# Tuning a minibinder against a Neisseria pilus protein

The target is a PilC/PilY family type IV pilus protein from Neisseria.

Target sequence: NMYRFDLSSDKPSEWTVRTIFQGTKPITSAPAVSRLADKRVVIFGTGSDLSEEDVLDTDEQYIYGIFDDDEGTGTVKGTVKVTVQNGTGGGLLEQTLTKENNTLFLSNNKASGGSNGKGWVVRLREGERVTVKPTVVLRTAFVTIRSYTGNDKCGAQTAILGINTADGGALTPRSARPIVPDH

Starting binder: GRTRRLPPIRFPAPLAPILRDEETPEAQEIMRPLFAEILDQPGLDDADEYEAEVIGDGQRAPILLVREPNPDPDDPRKFKFTLYFWPDEPLN

The two are predicted to dock like this:
């Protein structure tokens, strides 16, 4: 889960807490924050790389961008539903990865009516995971994805996605990111 | 922005009530002294974000403290803080 504390008051009795995200996948690295005009985007990925058993883990993992404004309420559920193309109604706008040869392509789905609901989600491919804090520069997030070939640590691979923090999509149409061996 | 790592923050009480149910009045009474201690850390004036680990009775909880300009012109404090928290297990 991801919890948010508003510590803006100089009176601790006025500090408030909210669960902004509830999910079933492990969050093992710090989020990064991107600023949009009227809200924050809390960006984090899921997955673990703490043990040898984690190398074999093929559970589906995600990259989330959860909108956080000071007047927001409720909890975003991390259960990914079948693609929500318009993003309306308080759900997450889904983006997908496809692999062609040794290259990843991030989709660029857009929300109908210009609203992205409560945030966005990138569905990772089998065995892909996020274990490093994202890097945010303005409205771009760079997120490192880790995976393994042959189900052992010698087969470690990485890719770095460039993500539009407003909608979770590709920075340009048909942008491509190489998958490279990790030392 | 700039991100800085703070030293581990040792809390003299268990984190279990905080980790299980942060939205109850009991959990909030436990959290307020912890967060007041965090905000009293020296040097929270040189970065946009601070990463830390809170440690209490063998439990560990990672945090991200975000510093932002205070938009309220009548508030003498120049910055305000938001804290994000993602424990190893669900708090419910």

Every structure and outcome here is a computed prediction, with nothing measured in the lab.

## 1. Glu68Gln

Glu68Gln leaves predicted binding essentially unchanged. In the binder's fourth strand, Glu68 forms salt bridges with the target's Arg35 and Arg40, while neutral glutamine makes just a hydrogen bond to Arg40. The charge appears dispensable, though new hydrogen bonds elsewhere, including one from binder Tyr84 to target Arg40, may compensate. The starting binder remains the best design so far.

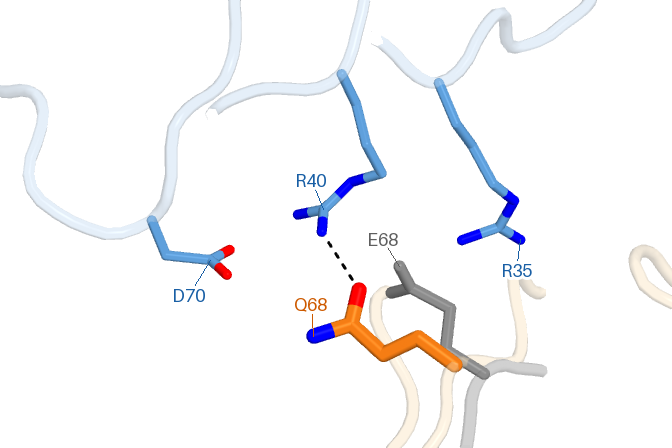
Glu68Gln beside target Arg35, Arg40 and Asp70, with the old side chain gray, the new one orange and target residues blue. These views use one predicted model apiece and draw its polar contacts as dashes; the discussion ignores those that don't recur across predictions.

## 2. Arg32Thr

In the binder's second helix, Arg32Thr is computed to be neutral. Arginine lies against target Pro12 and Ser13 and hydrogen-bonds to the Pro12 backbone. The shorter threonine retains only the packing against Pro12, suggesting that the hydrogen bond adds little.

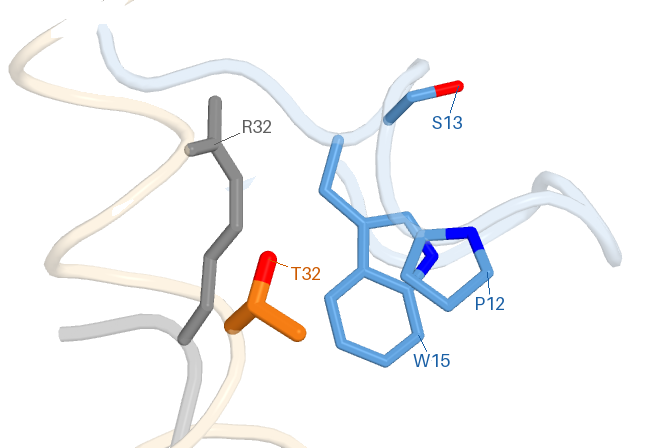
Arg32Thr with target Pro12, Ser13 and Trp15.

## 3. Arg32Tyr

With Arg32Tyr, predicted binding is again about the same. The aromatic ring rests against target Pro12 and Trp15, giving up arginine's hydrogen bond and its contact with target Ser13. Three quite different side chains perform alike, so this position looks tolerant. Arginine stays.

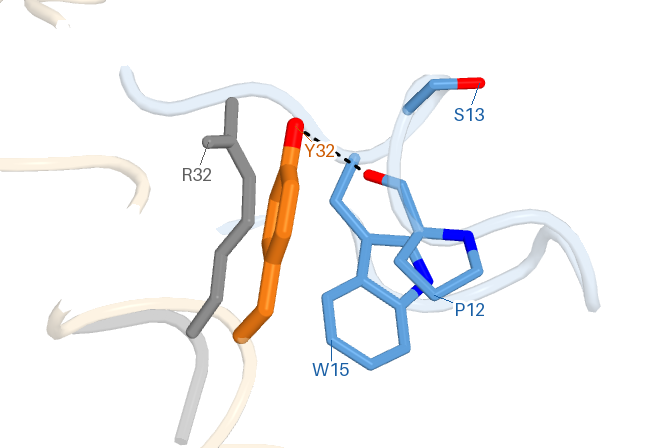
Arg32Tyr with target Pro12, Ser13 and Trp15.

## 4. Leu65Asp

Leu65Asp is computed to be strongly unfavorable. This fourth-strand leucine only grazes target Leu7, and aspartate makes no lasting target contact. Hydrogen bonds to target Thr19 and Ser8 also disappear, but neutral variants lose these too, so the contacts do not explain the drop. One possibility is that aspartate, charged and poorly suited to strands, disrupts the binder's own packing.

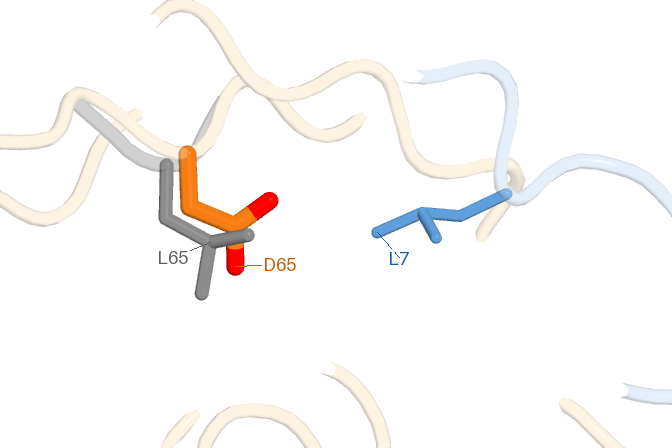
Leu65Asp near target Leu7.

## 5. Trp86Leu

Predicted binding is effectively unchanged by Trp86Leu. From the binder's fifth strand, tryptophan covers target Met2, Ile27, Ser29, Ala30 and Pro31. Leucine lets go of Ser29 and Ala30 but reaches target Phe44, while binder Pro62 and Leu64 pick up nearby contacts. A smaller hydrophobic side chain seems sufficient for this largely nonpolar patch, but offers no advantage and is not kept.

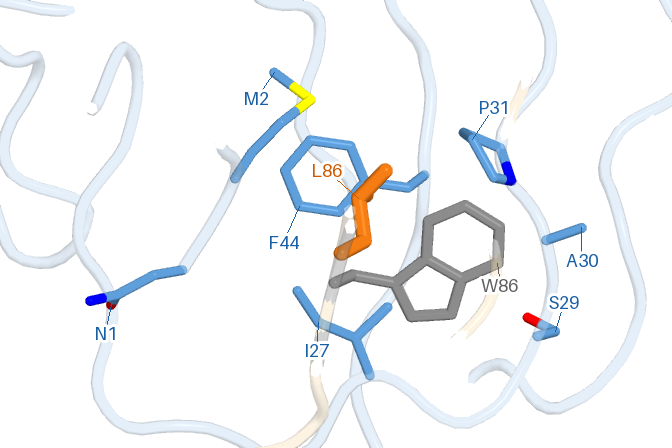
Trp86Leu among target Met2, Ile27, Ser29, Ala30, Pro31 and Phe44.

## 6. Asn92Ile

At the binder's C-terminus, Asn92Ile is computed to be neutral. Neither side chain holds a contact with the target, so the added hydrophobic surface presumably has nothing to bury itself against.

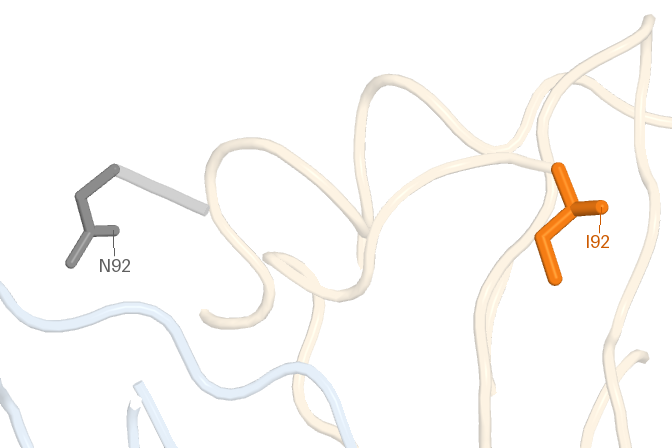
Asn92Ile, with the old binder overlaid on the new pose and no target residue close enough to draw.

## 7. Ile63Val

Ile63Val makes no appreciable difference to predicted binding. Neither residue engages the target from this spot in the fourth strand. Both are branched, hydrophobic and comfortable in strands, which may be why losing one carbon is tolerated.

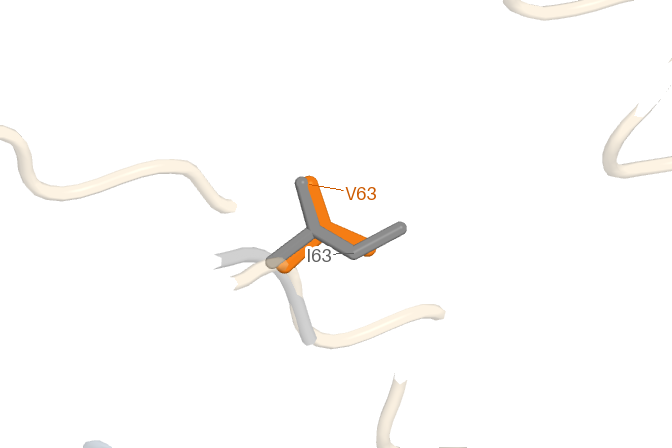
Ile63Val, with no target residue close enough to draw.

## 8. Ala36Leu

The Ala36Leu variant has roughly unchanged predicted binding. Alanine in the second helix already touches target Trp15, and leucine does the same. Binder Arg32 now meets that ring as well, but the extra packing brings no evident benefit.

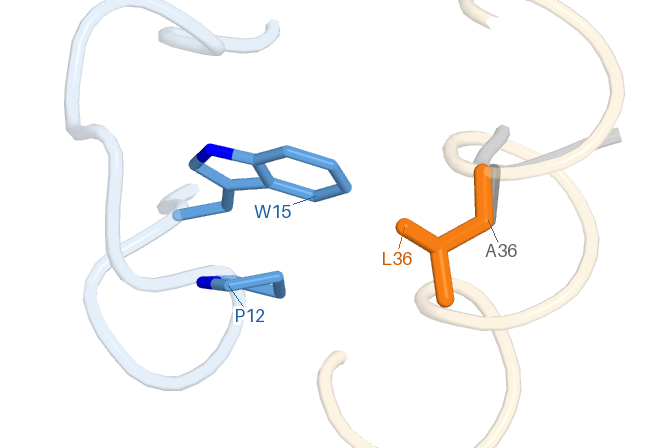
Ala36Leu beside target Pro12 and Trp15.

## 9. Glu23Arg

Reversing a loop charge with Glu23Arg is computed to be neutral. Glutamate sits against target Val17 and hydrogen-bonds to both the backbone and side chain of target Thr19. Arginine maintains none of these contacts, which suggests that they contribute little here. The starting binder is still the best design so far.

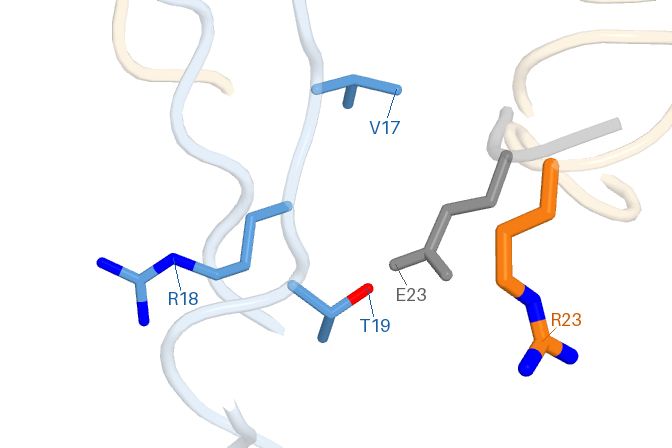
Glu23Arg near target Val17, Arg18 and Thr19.

## 10. Arg67Pro

Arg67Pro improves predicted binding and gives a new best design so far. In the fourth strand, arginine only brushes target Arg35, whereas proline's backbone accepts a hydrogen bond from it. The backbone of binder Asp48 also bonds to Arg35, and binder Gly1 and Thr3 reach target Val136 and Lys133, respectively. A salt bridge from binder Lys80 to target Asp70 is among the losses.

Proline often disrupts strands, but here it may hold the backbone in a useful shape. Removing a positive charge near target Arg35 could also help, and this variant cannot separate the two effects.

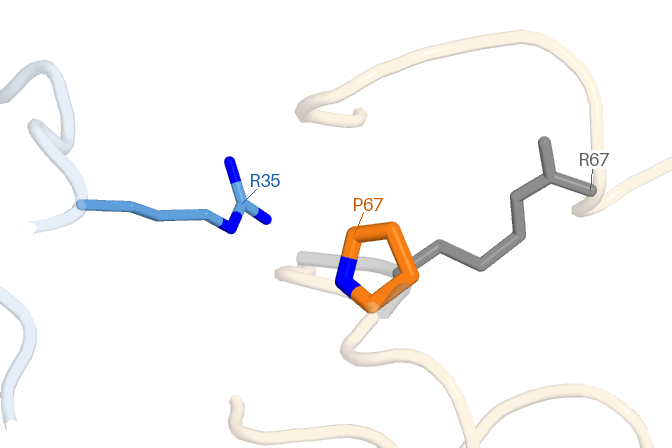
Arg67Pro beside target Arg35.

## 11. Met31Trp

Added to the Pro67 design, Met31Trp is computed to be favorable and is carried forward. Methionine in the second helix contacts only target Phe5, while tryptophan spans target Phe5, Trp15 and Val17. Its broad ring probably covers this hydrophobic surface more completely. Nearby, binder Glu22 gains contact with Val17, and binder Arg32 hydrogen-bonds to the Trp15 backbone.

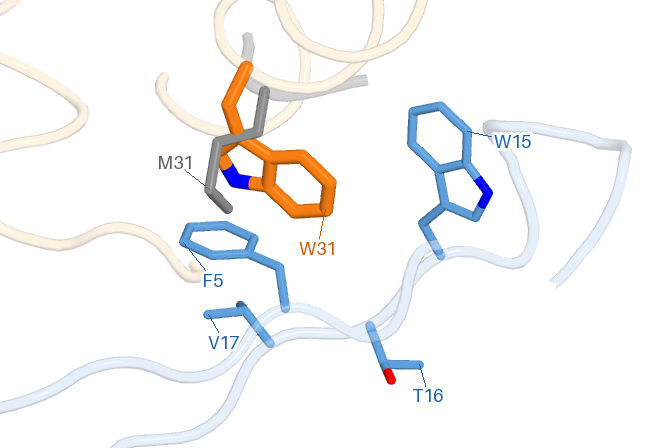
Met31Trp with target Phe5, Trp15, Thr16 and Val17.

## 12. Trp31Leu

Predicted binding is reduced by Trp31Leu. Leucine still touches target Phe5 and Val17 but misses Trp15, and binder Phe35 loses its contacts with target Leu7 and Trp15. New contacts from binder Leu19 and Glu22 do not make up the difference. Of the three residues tried at position 31, only tryptophan reaches target Trp15, suggesting that reach matters beyond hydrophobicity alone. Trp31 stays.

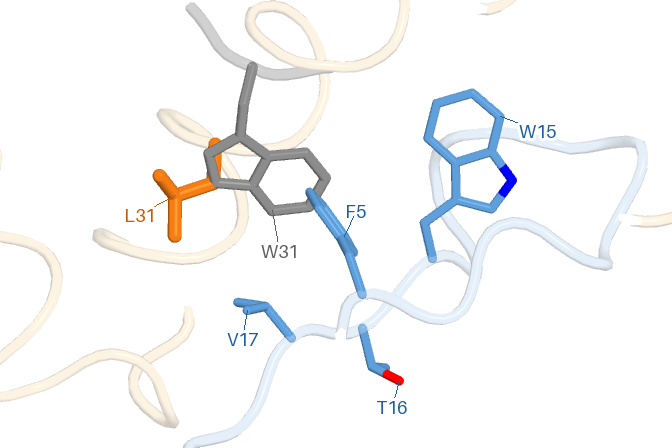
Trp31Leu with target Phe5, Trp15, Thr16 and Val17.

## 13. Leu39Trp

Farther along the same helix, Leu39Trp is computed to be strongly unfavorable. Leucine nestles against both target Leu7 and Trp15, while tryptophan keeps only Trp15. The bulky ring may fit poorly where the compact side chain meets both partners, although that lost contact alone may not explain so large a drop. Leucine is retained.

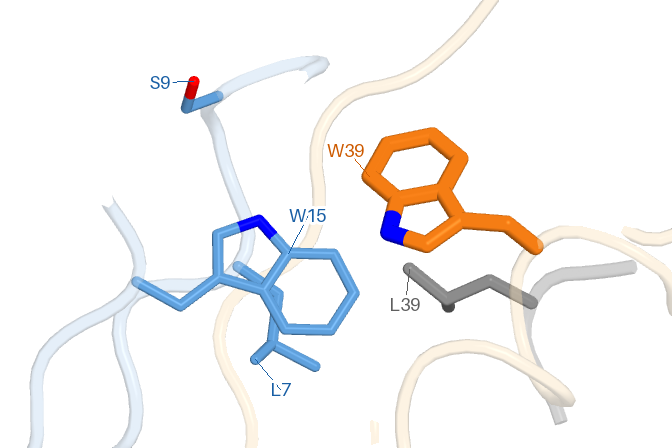
Leu39Trp near target Leu7, Ser9 and Trp15.

## 14. Glu22Pro

With Glu22Pro, predicted binding is improved, and the substitution joins Pro67 and Trp31 in the best design so far. Both the old and new loop residues touch target Tyr3, Phe5 and Val17. Next door, binder Glu23 regains its contact with Val17 and its hydrogen bonds to target Thr19.

Those bonds seemed dispensable earlier, so they are an uncertain explanation. Proline may instead help by stiffening the loop and offering a nonpolar ring to a hydrophobic patch.

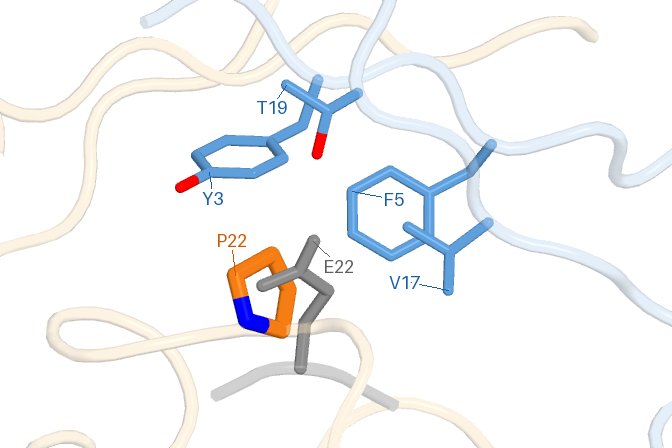
Glu22Pro with target Tyr3, Phe5, Val17 and Thr19.

## 15. Tyr84Trp

Tyr84Trp leaves predicted binding about where it was. In the fifth strand, both rings lie against target Arg4, Ile20, Val42 and Asp68. Tryptophan trades target Val33 for Met2 and drops tyrosine's hydrogen bonds to target Arg40 and Asp68. Aromatic packing may therefore matter more than those bonds. Tyrosine stays.

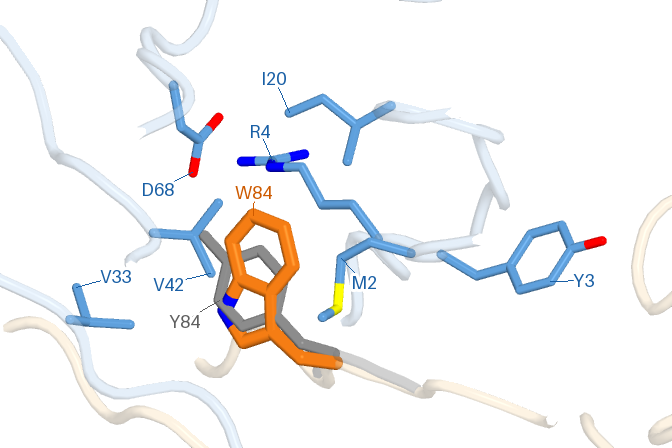
Tyr84Trp among target Met2, Arg4, Ile20, Val33, Val42 and Asp68.

## What this target wants from a binder

The best design overall combines Glu22Pro, Met31Trp and Arg67Pro, and its predicted binding is greatly improved over the start.

Final binder: GRTRRLPPIRFPAPLAPILRDPETPEAQEIWRPLFAEILDQPGLDDADEYEAEVIGDGQRAPILLVPEPNPDPDDPRKFKFTLYFWPDEPLN

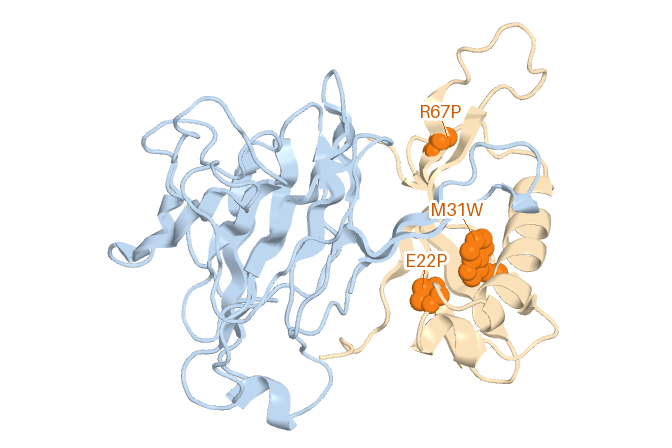
The final complex, with the target pale blue, the binder pale orange and the side chains that differ from the start as orange spheres.

The predictions favor a binder that pairs a strand with the target and surrounds it with hydrophobic packing. Binder Phe81, Leu83 and Phe85 make backbone hydrogen bonds to target Leu7, Phe5 and Tyr3, respectively, though no variant tests these positions. Alongside them, position 84 accepts tyrosine or tryptophan, and position 86 accepts tryptophan or leucine.

Over the target's Tyr3, Phe5, Leu7, Trp15 and Val17, the favored binder residues are proline at 22, a broad tryptophan at 31 and a compact leucine at 39, with Phe35 adding to the cover. Near target Arg35, proline is preferred to arginine at binder position 67.

The substitutions to avoid are aspartate at 65, tryptophan at 39 and a return to methionine or leucine at 31. The charged side chains at binder positions 23, 32 and 68 can each be replaced with little predicted effect, suggesting that hydrophobic fit and backbone shape deserve attention first.